Side-chain changes in a minibinder against ribosomal protein eL30

The site addressed on large ribosomal subunit protein eL30 posed a mixed chemical problem. A loop and neighbouring helices presented nonpolar side chains alongside positive charges and polar backbone groups, so a binder had to cover the former while compensating the latter for any water it displaced.

Target sequence: MLELGKKIAQAVATGKVIIGTERSLKALKRGQAKLVIVASNCAPEALEDAQHYSRLSGVELRVYEGDNVSLGLACGKPFSVDMLVVLDPGSSNILGTEGRR

Starting minibinder, 87 residues: SREFREFFEEVVFFGRAFARMVLGEGLPLEEVERRALEWARKSFEDVEEEQSKMNFSEEEKREFLRRLREFFRELLEEMRRYAREHN

This is the structural model for those sequences.
Amino acid sequence: MLELGKKIAQAVATGKVIIGTERSLKALKRGQAKLVIVASNCAPEALEDAQHYSRLSGVELRVYEGDNVSLGLACGKPFSVDMLVVLDPGSSNILGTEGRR
Amino acid sequence: SREFREFFEEVVFFGRAFARMVLGEGLPLEEVERRALEWARKSFEDVEEEQSKMNFSEEEKREFLRRLREFFRELLEEMRRYAREHN
């Protein structure tokens, strides 16, 4: 079982997650995100932007261990997902109980 | 339209990927059904939201959802058959 994928599914179900590259970068710029996750095949320009804004905001960036098809499936979406941000983890442990890791 | 066809083919691809993933878990038929119905329900919601960002007419949106409903009906039956034969 993919540990991060299950946490993503739980965060989508019980928390607040923004799906999509443009929407995710907008949330990062606004300081709303608590975590950004990118697919392994995320476009280089989008990845660079996510890295930039996550550094400025102090937000962790994680690279999902699968491509945008796998990430889409983990989100429960019937289409590819390159990038997502977590606003509220809900009942998921996606941010961890000890803080960032 | 081409956008319509491409998006529909993508959604169908993901539905089949989901089915393979669920059936590969060896779940009982009742759980396979529950997972499939929930996926379909969420997919309609997600597709409707995503379509609002696309340049589709209201008629195209309705046709898309009609075809998607037919696809999920067929997919669910295939999943049921597989689960009965292998569980």

Every structure and every gain or loss described here was estimated by computation, not measured. Each round mutated the best design so far, termed the parent sequence, and was judged against it. Mutations always refer to the binder.

Round 1. E10F underperformed in silico. Glu10, in the binder's first helix, had rested against target Phe79 and hydrogen-bonded to Ser80, including its backbone. Phenylalanine cannot form those bonds, which may explain why the variant had no reliable pose.

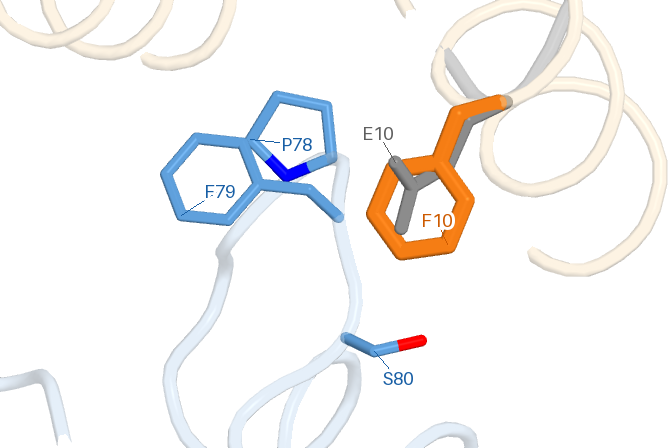
E10F overlaid on the parent pose near target Pro78, Phe79 and Ser80, with the old side chain gray, the new one orange and target residues blue. Each close-up shows one of several predicted models, with close polar atoms joined by dashes; the description keeps to bonds found in a majority of the models.

Round 2. E10Y/V11S gave a poorer predicted binder. It replaced the same glutamate with a bulky ring and put a small polar residue where binder Val11 had met target Pro78. Either change could have contributed.

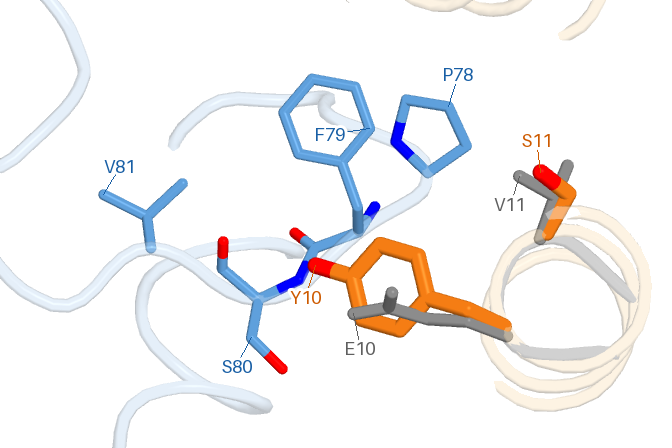
E10Y/V11S overlaid on the parent pose beside target Pro78, Phe79, Ser80 and Val81.

Round 3. With V11P/D46E, predicted affinity decreased. Asp46, in the binder's second helix, had lain against target Lys77, Pro78 and Phe79, forming a salt bridge with the lysine. Glutamate may have carried the charge too far out, or proline may have distorted the first helix.

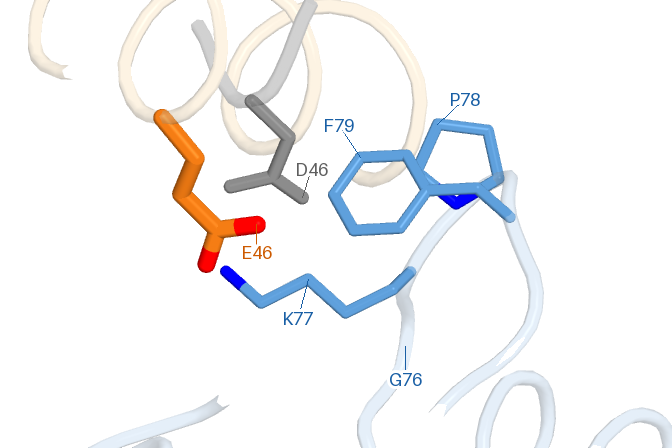
D46E overlaid on the parent pose along target Gly76 to Phe79.

Round 4. W39E was predicted to be damaging. Trp39, in the binder's second helix, had covered target Leu73, Gly76, Lys77 and Pro78. A carboxylate was probably a poor substitute for a broad ring on this surface, despite the nearby lysine.

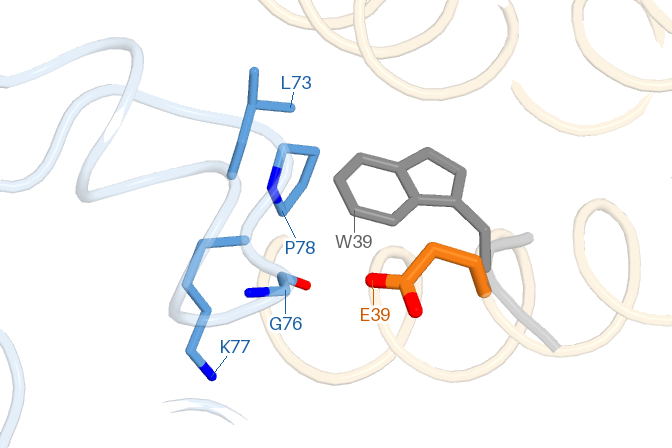
W39E on the parent pose, with target Leu73, Gly76, Lys77 and Pro78.

Round 5. F7W made binding less likely, by the model. Phe7, in the binder's first helix, had packed against target Phe79. The larger indole may not have fitted there, although no dependable pose was available to confirm a clash.

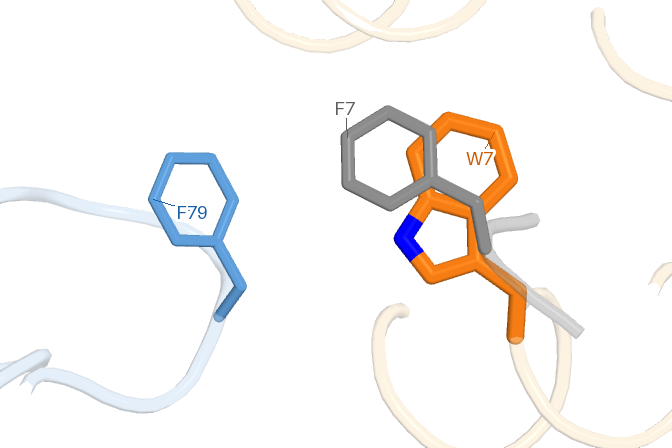
F7W beside target Phe79.

Round 6. E10T/S43E lowered predicted affinity. Threonine was probably too short to reproduce the glutamate's bonds to target Ser80, while the second mutation put a charge where the small binder Ser43 had met target Pro78. Their effects were not separated.

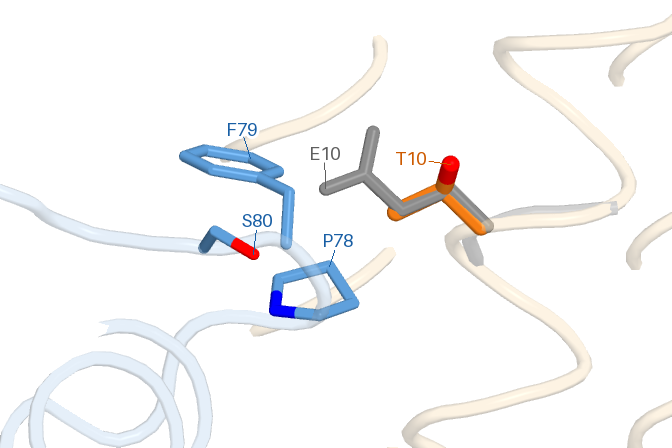
E10T on the parent pose, near target Pro78, Phe79 and Ser80.

Round 7. E10D underperformed in silico, leaving the starting design as the parent sequence. Aspartate kept the charge but was one methylene shorter, suggesting that the contacts with target Phe79 and Ser80 depended on reach.

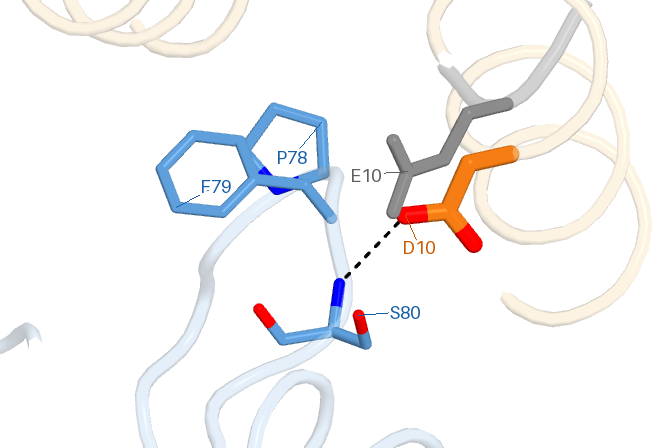
E10D with target Pro78, Phe79 and Ser80.

Round 8. M21R/K53Y gave a far better predicted binder. In the binder's first helix, Met21 had made no consistent contact, whereas Arg21 lay against target Leu73. In its second helix, Tyr53 packed against target Arg23, replacing a lysine that had held a like charge nearby, and binder Glu50 gained a salt bridge to that arginine. Relief of repulsion plausibly helped, but neither mutation was tested alone. Both were carried forward.

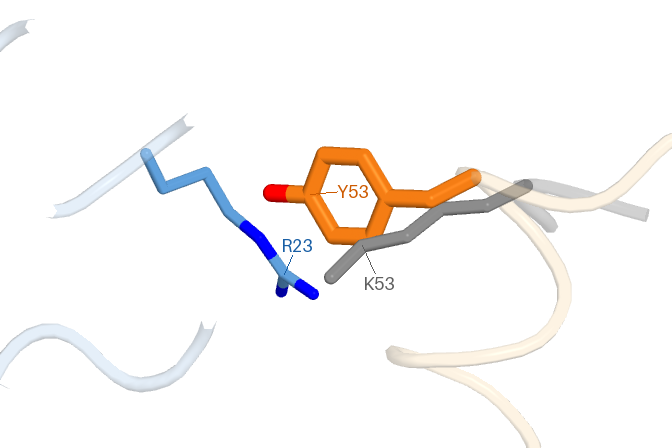
K53Y beside target Arg23.

Round 9. F14Q/Y53D sharply decreased predicted affinity. Phe14, in the binder's first helix, had touched target Val69, Gly72, Leu73 and the loop from Pro78 to Ser80. Losing this ring, the tyrosine against target Arg23, or both probably removed useful packing.

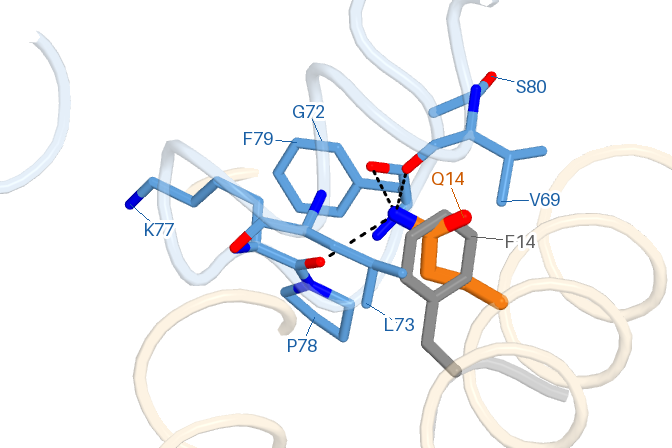
F14Q among target Val69, Gly72, Leu73 and Lys77 to Ser80.

Round 10. F14W/E50D was predicted to be severely damaging, and no credible pose emerged. Tryptophan may have crowded the space between the target's helix and loop, while aspartate may have fallen short of target Arg23.

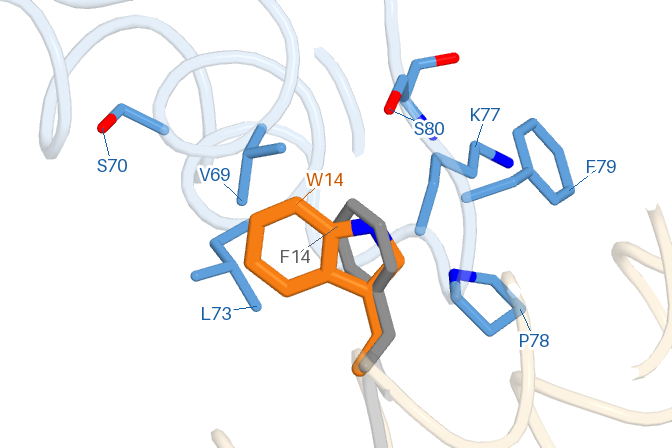
F14W overlaid on the parent pose among target Val69, Ser70, Leu73 and Lys77 to Ser80.

Round 11. W39F greatly underperformed in silico. In the parent sequence, Trp39 had covered target Gly76, Lys77 and Pro78. Phenylalanine is smaller and lacks the polar ring NH, so aromatic character alone appeared insufficient here.

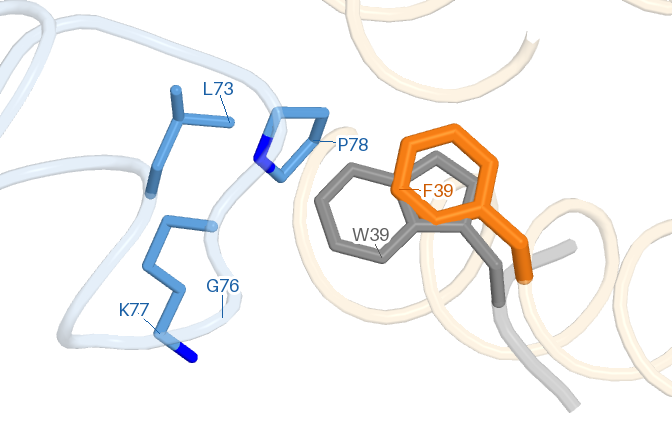
W39F with target Leu73, Gly76, Lys77 and Pro78.

Round 12. The E10K/V11M variant was much less likely to bind, by the model. Lysine could not accept hydrogen bonds from target Ser80 and brought positive charge to an already basic site. Binder Val11 had only grazed target Pro78, and the effect of lengthening it was unresolved.

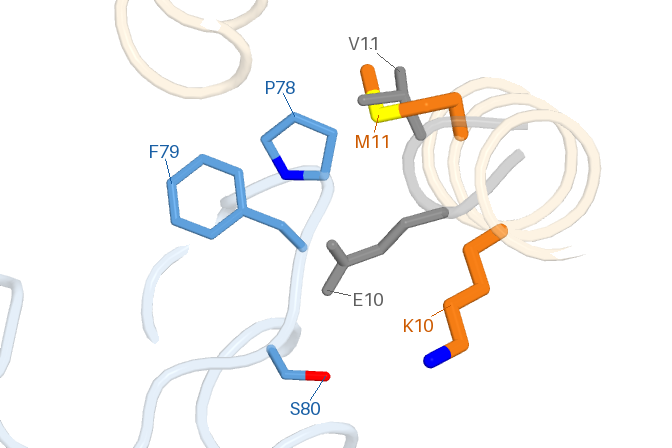
E10K/V11M near target Pro78, Phe79 and Ser80.

Round 13. D46I produced a far poorer predicted binder. Isoleucine could in principle still pack against the target loop, but could not preserve the salt bridge to Lys77. That charge pair therefore seemed important, although the branched shape may also have fitted badly.

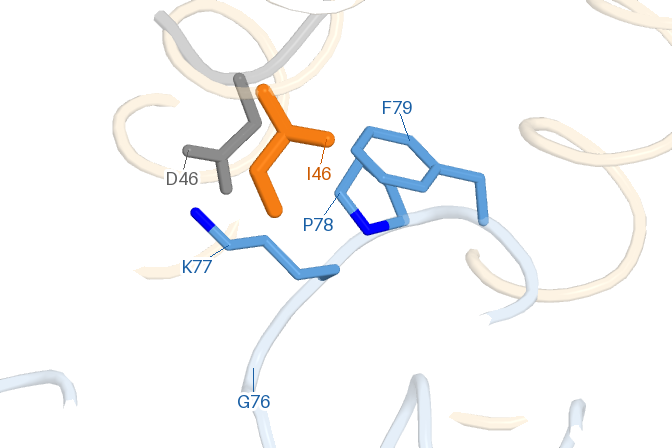
D46I on the parent pose along target Gly76 to Phe79.

Round 14. W39Y outperformed the parent sequence in silico and was retained. Tyrosine only brushed target Pro78, where tryptophan had spanned Gly76 to Pro78. Binder Lys42 gained a hydrogen bond to the target Gly76 backbone, though it also approached the like-charged Lys77, and binder Glu10 gained packing against target Ser80. Binder Phe13 and Arg21 loosened from target Val69 and Leu73, respectively. Tyrosine and tryptophan both combine a ring with a hydrogen-bond donor, unlike phenylalanine or glutamate, but these mixed contact changes did not clearly explain the gain.

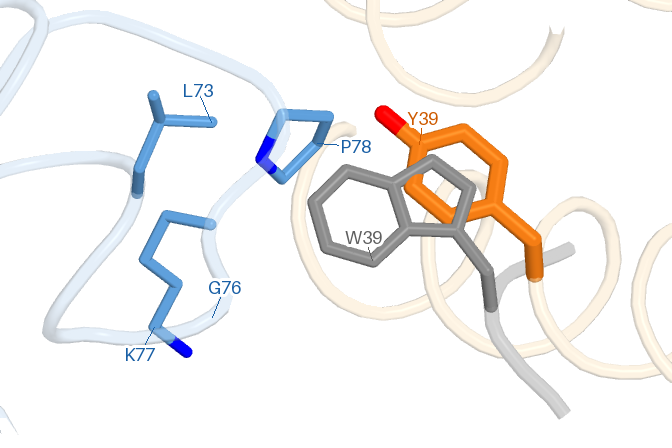
W39Y with target Leu73, Gly76, Lys77 and Pro78.

Round 15. Predicted affinity fell steeply with F14N/R21M. The pose shifted, and binder Asn14 kept contact with target Val69, Pro78 and Phe79 but lost Leu73 and Ser80. The restored methionine made no lasting contact, whereas arginine had still skimmed Leu73. Uncovering this target leucine may have contributed.

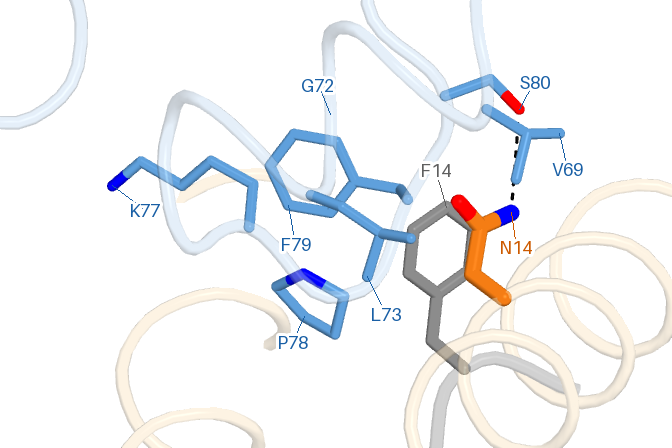
F14N among target Val69, Gly72, Leu73 and Lys77 to Ser80.

Round 16. F14H/K42R was predicted to be highly damaging. Histidine offered a more polar ring to a largely nonpolar patch, and arginine may have disrupted the bond from binder Lys42 to target Gly76. The variant could not be placed reliably, and the cause remained open.

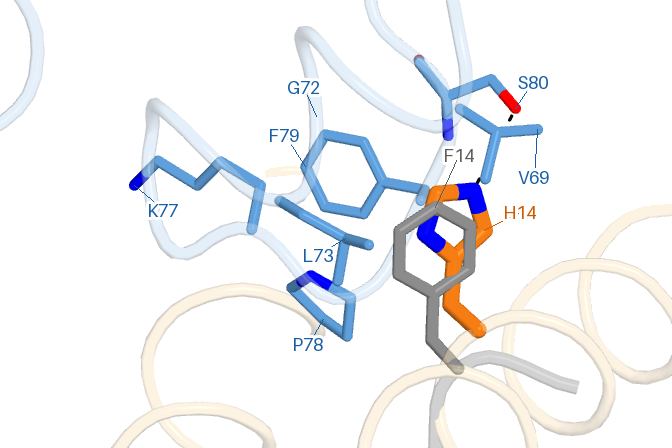
F14H beside target Val69, Gly72, Leu73 and Lys77 to Ser80.

Round 17. F13L/F14T increased predicted affinity, and both mutations entered the parent sequence. Binder Leu13, like its predecessor, scarcely reached target Val69. Binder Thr14 kept contact with target Val69, Leu73, Pro78 and Phe79, though not Ser80. Binder Arg21 and Tyr39 settled against target Leu73 and Pro78, respectively, while binder Glu10 lost its Phe79 packing and its bond to the Ser80 backbone. The compact, methyl-bearing threonine may have allowed closer seating, but its contribution was not isolated.

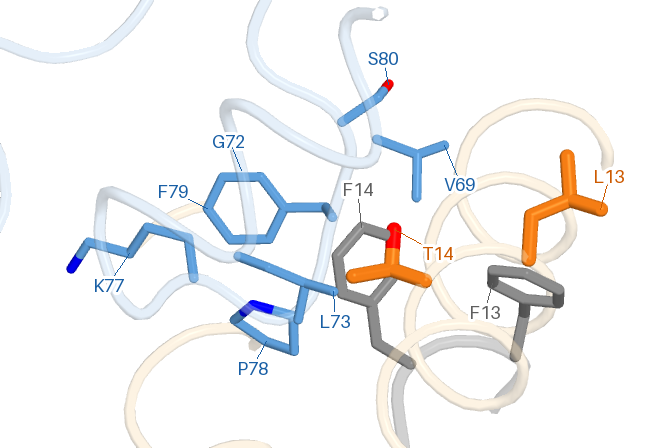
F13L/F14T with target Val69, Gly72, Leu73 and Lys77 to Ser80.

Round 18. F7R/E50A underperformed in silico by a wide margin. Both original residues had packed against target Phe79, and binder Glu50 had also paired with target Arg23. Exposing the ring, losing the salt bridge or adding positive charge could each have been costly.

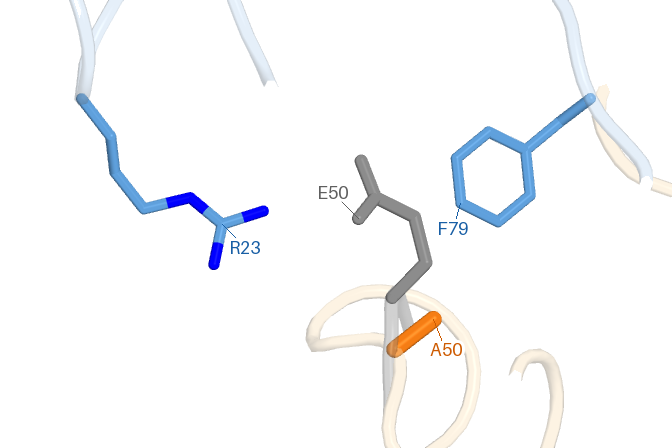
E50A with target Arg23 and Phe79.

Round 19. E50N yielded a much poorer predicted binder. Asparagine still touched target Phe79, but the salt bridge to target Arg23 disappeared, as did the packing of binder Tyr53 against it. The carboxylate may thus have both attracted the arginine and positioned it for the tyrosine.

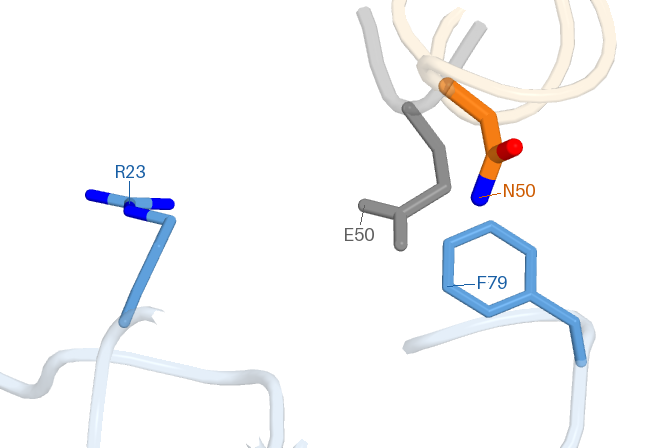
E50N with target Arg23 and Phe79.

The best design came from round 17 and carried F13L/F14T/M21R/W39Y/K53Y. It was a far better predicted binder than the starting design, with a confidently modelled interface.

Final sequence: SREFREFFEEVVLTGRAFARRVLGEGLPLEEVERRALEYARKSFEDVEEEQSYMNFSEEEKREFLRRLREFFRELLEEMRRYAREHN

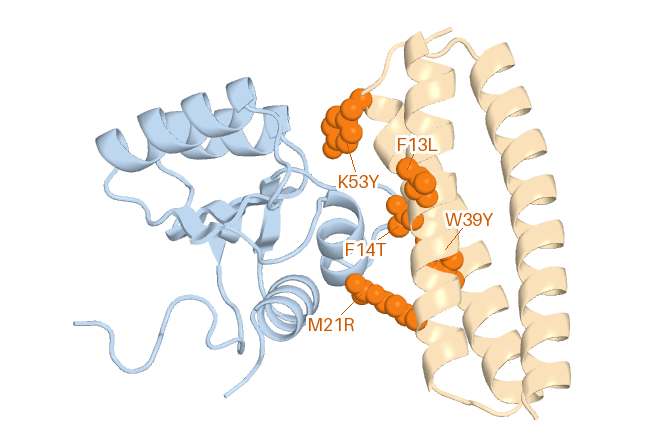
The final complex, with the target pale blue, the binder pale orange and side chains differing from the start as orange spheres.

Overall, the predictions favored a binder that answered the target's positive charges with acids: Asp46 for target Lys77, and Glu50 for target Arg23, with Tyr53 rather than a lysine alongside. They also favored the full reach of binder Glu10 toward target Ser80. The target's nonpolar surface was covered by binder Phe7 on Phe79, by Tyr39 and the small Ser43 on Pro78, and by Arg21 on Leu73, while binder Lys42 bonded to the loop backbone.

Binder position 39 did best with a ring bearing a polar group. Position 14 bridged the target's helix and loop as either phenylalanine or threonine, and its other replacements lost ground, though always in company with a second mutation. The changes that the predictions most clearly advised against were neutralizing Asp46 or Glu50, shortening Glu10 or making it aromatic, enlarging Phe7, and placing phenylalanine or glutamate at position 39.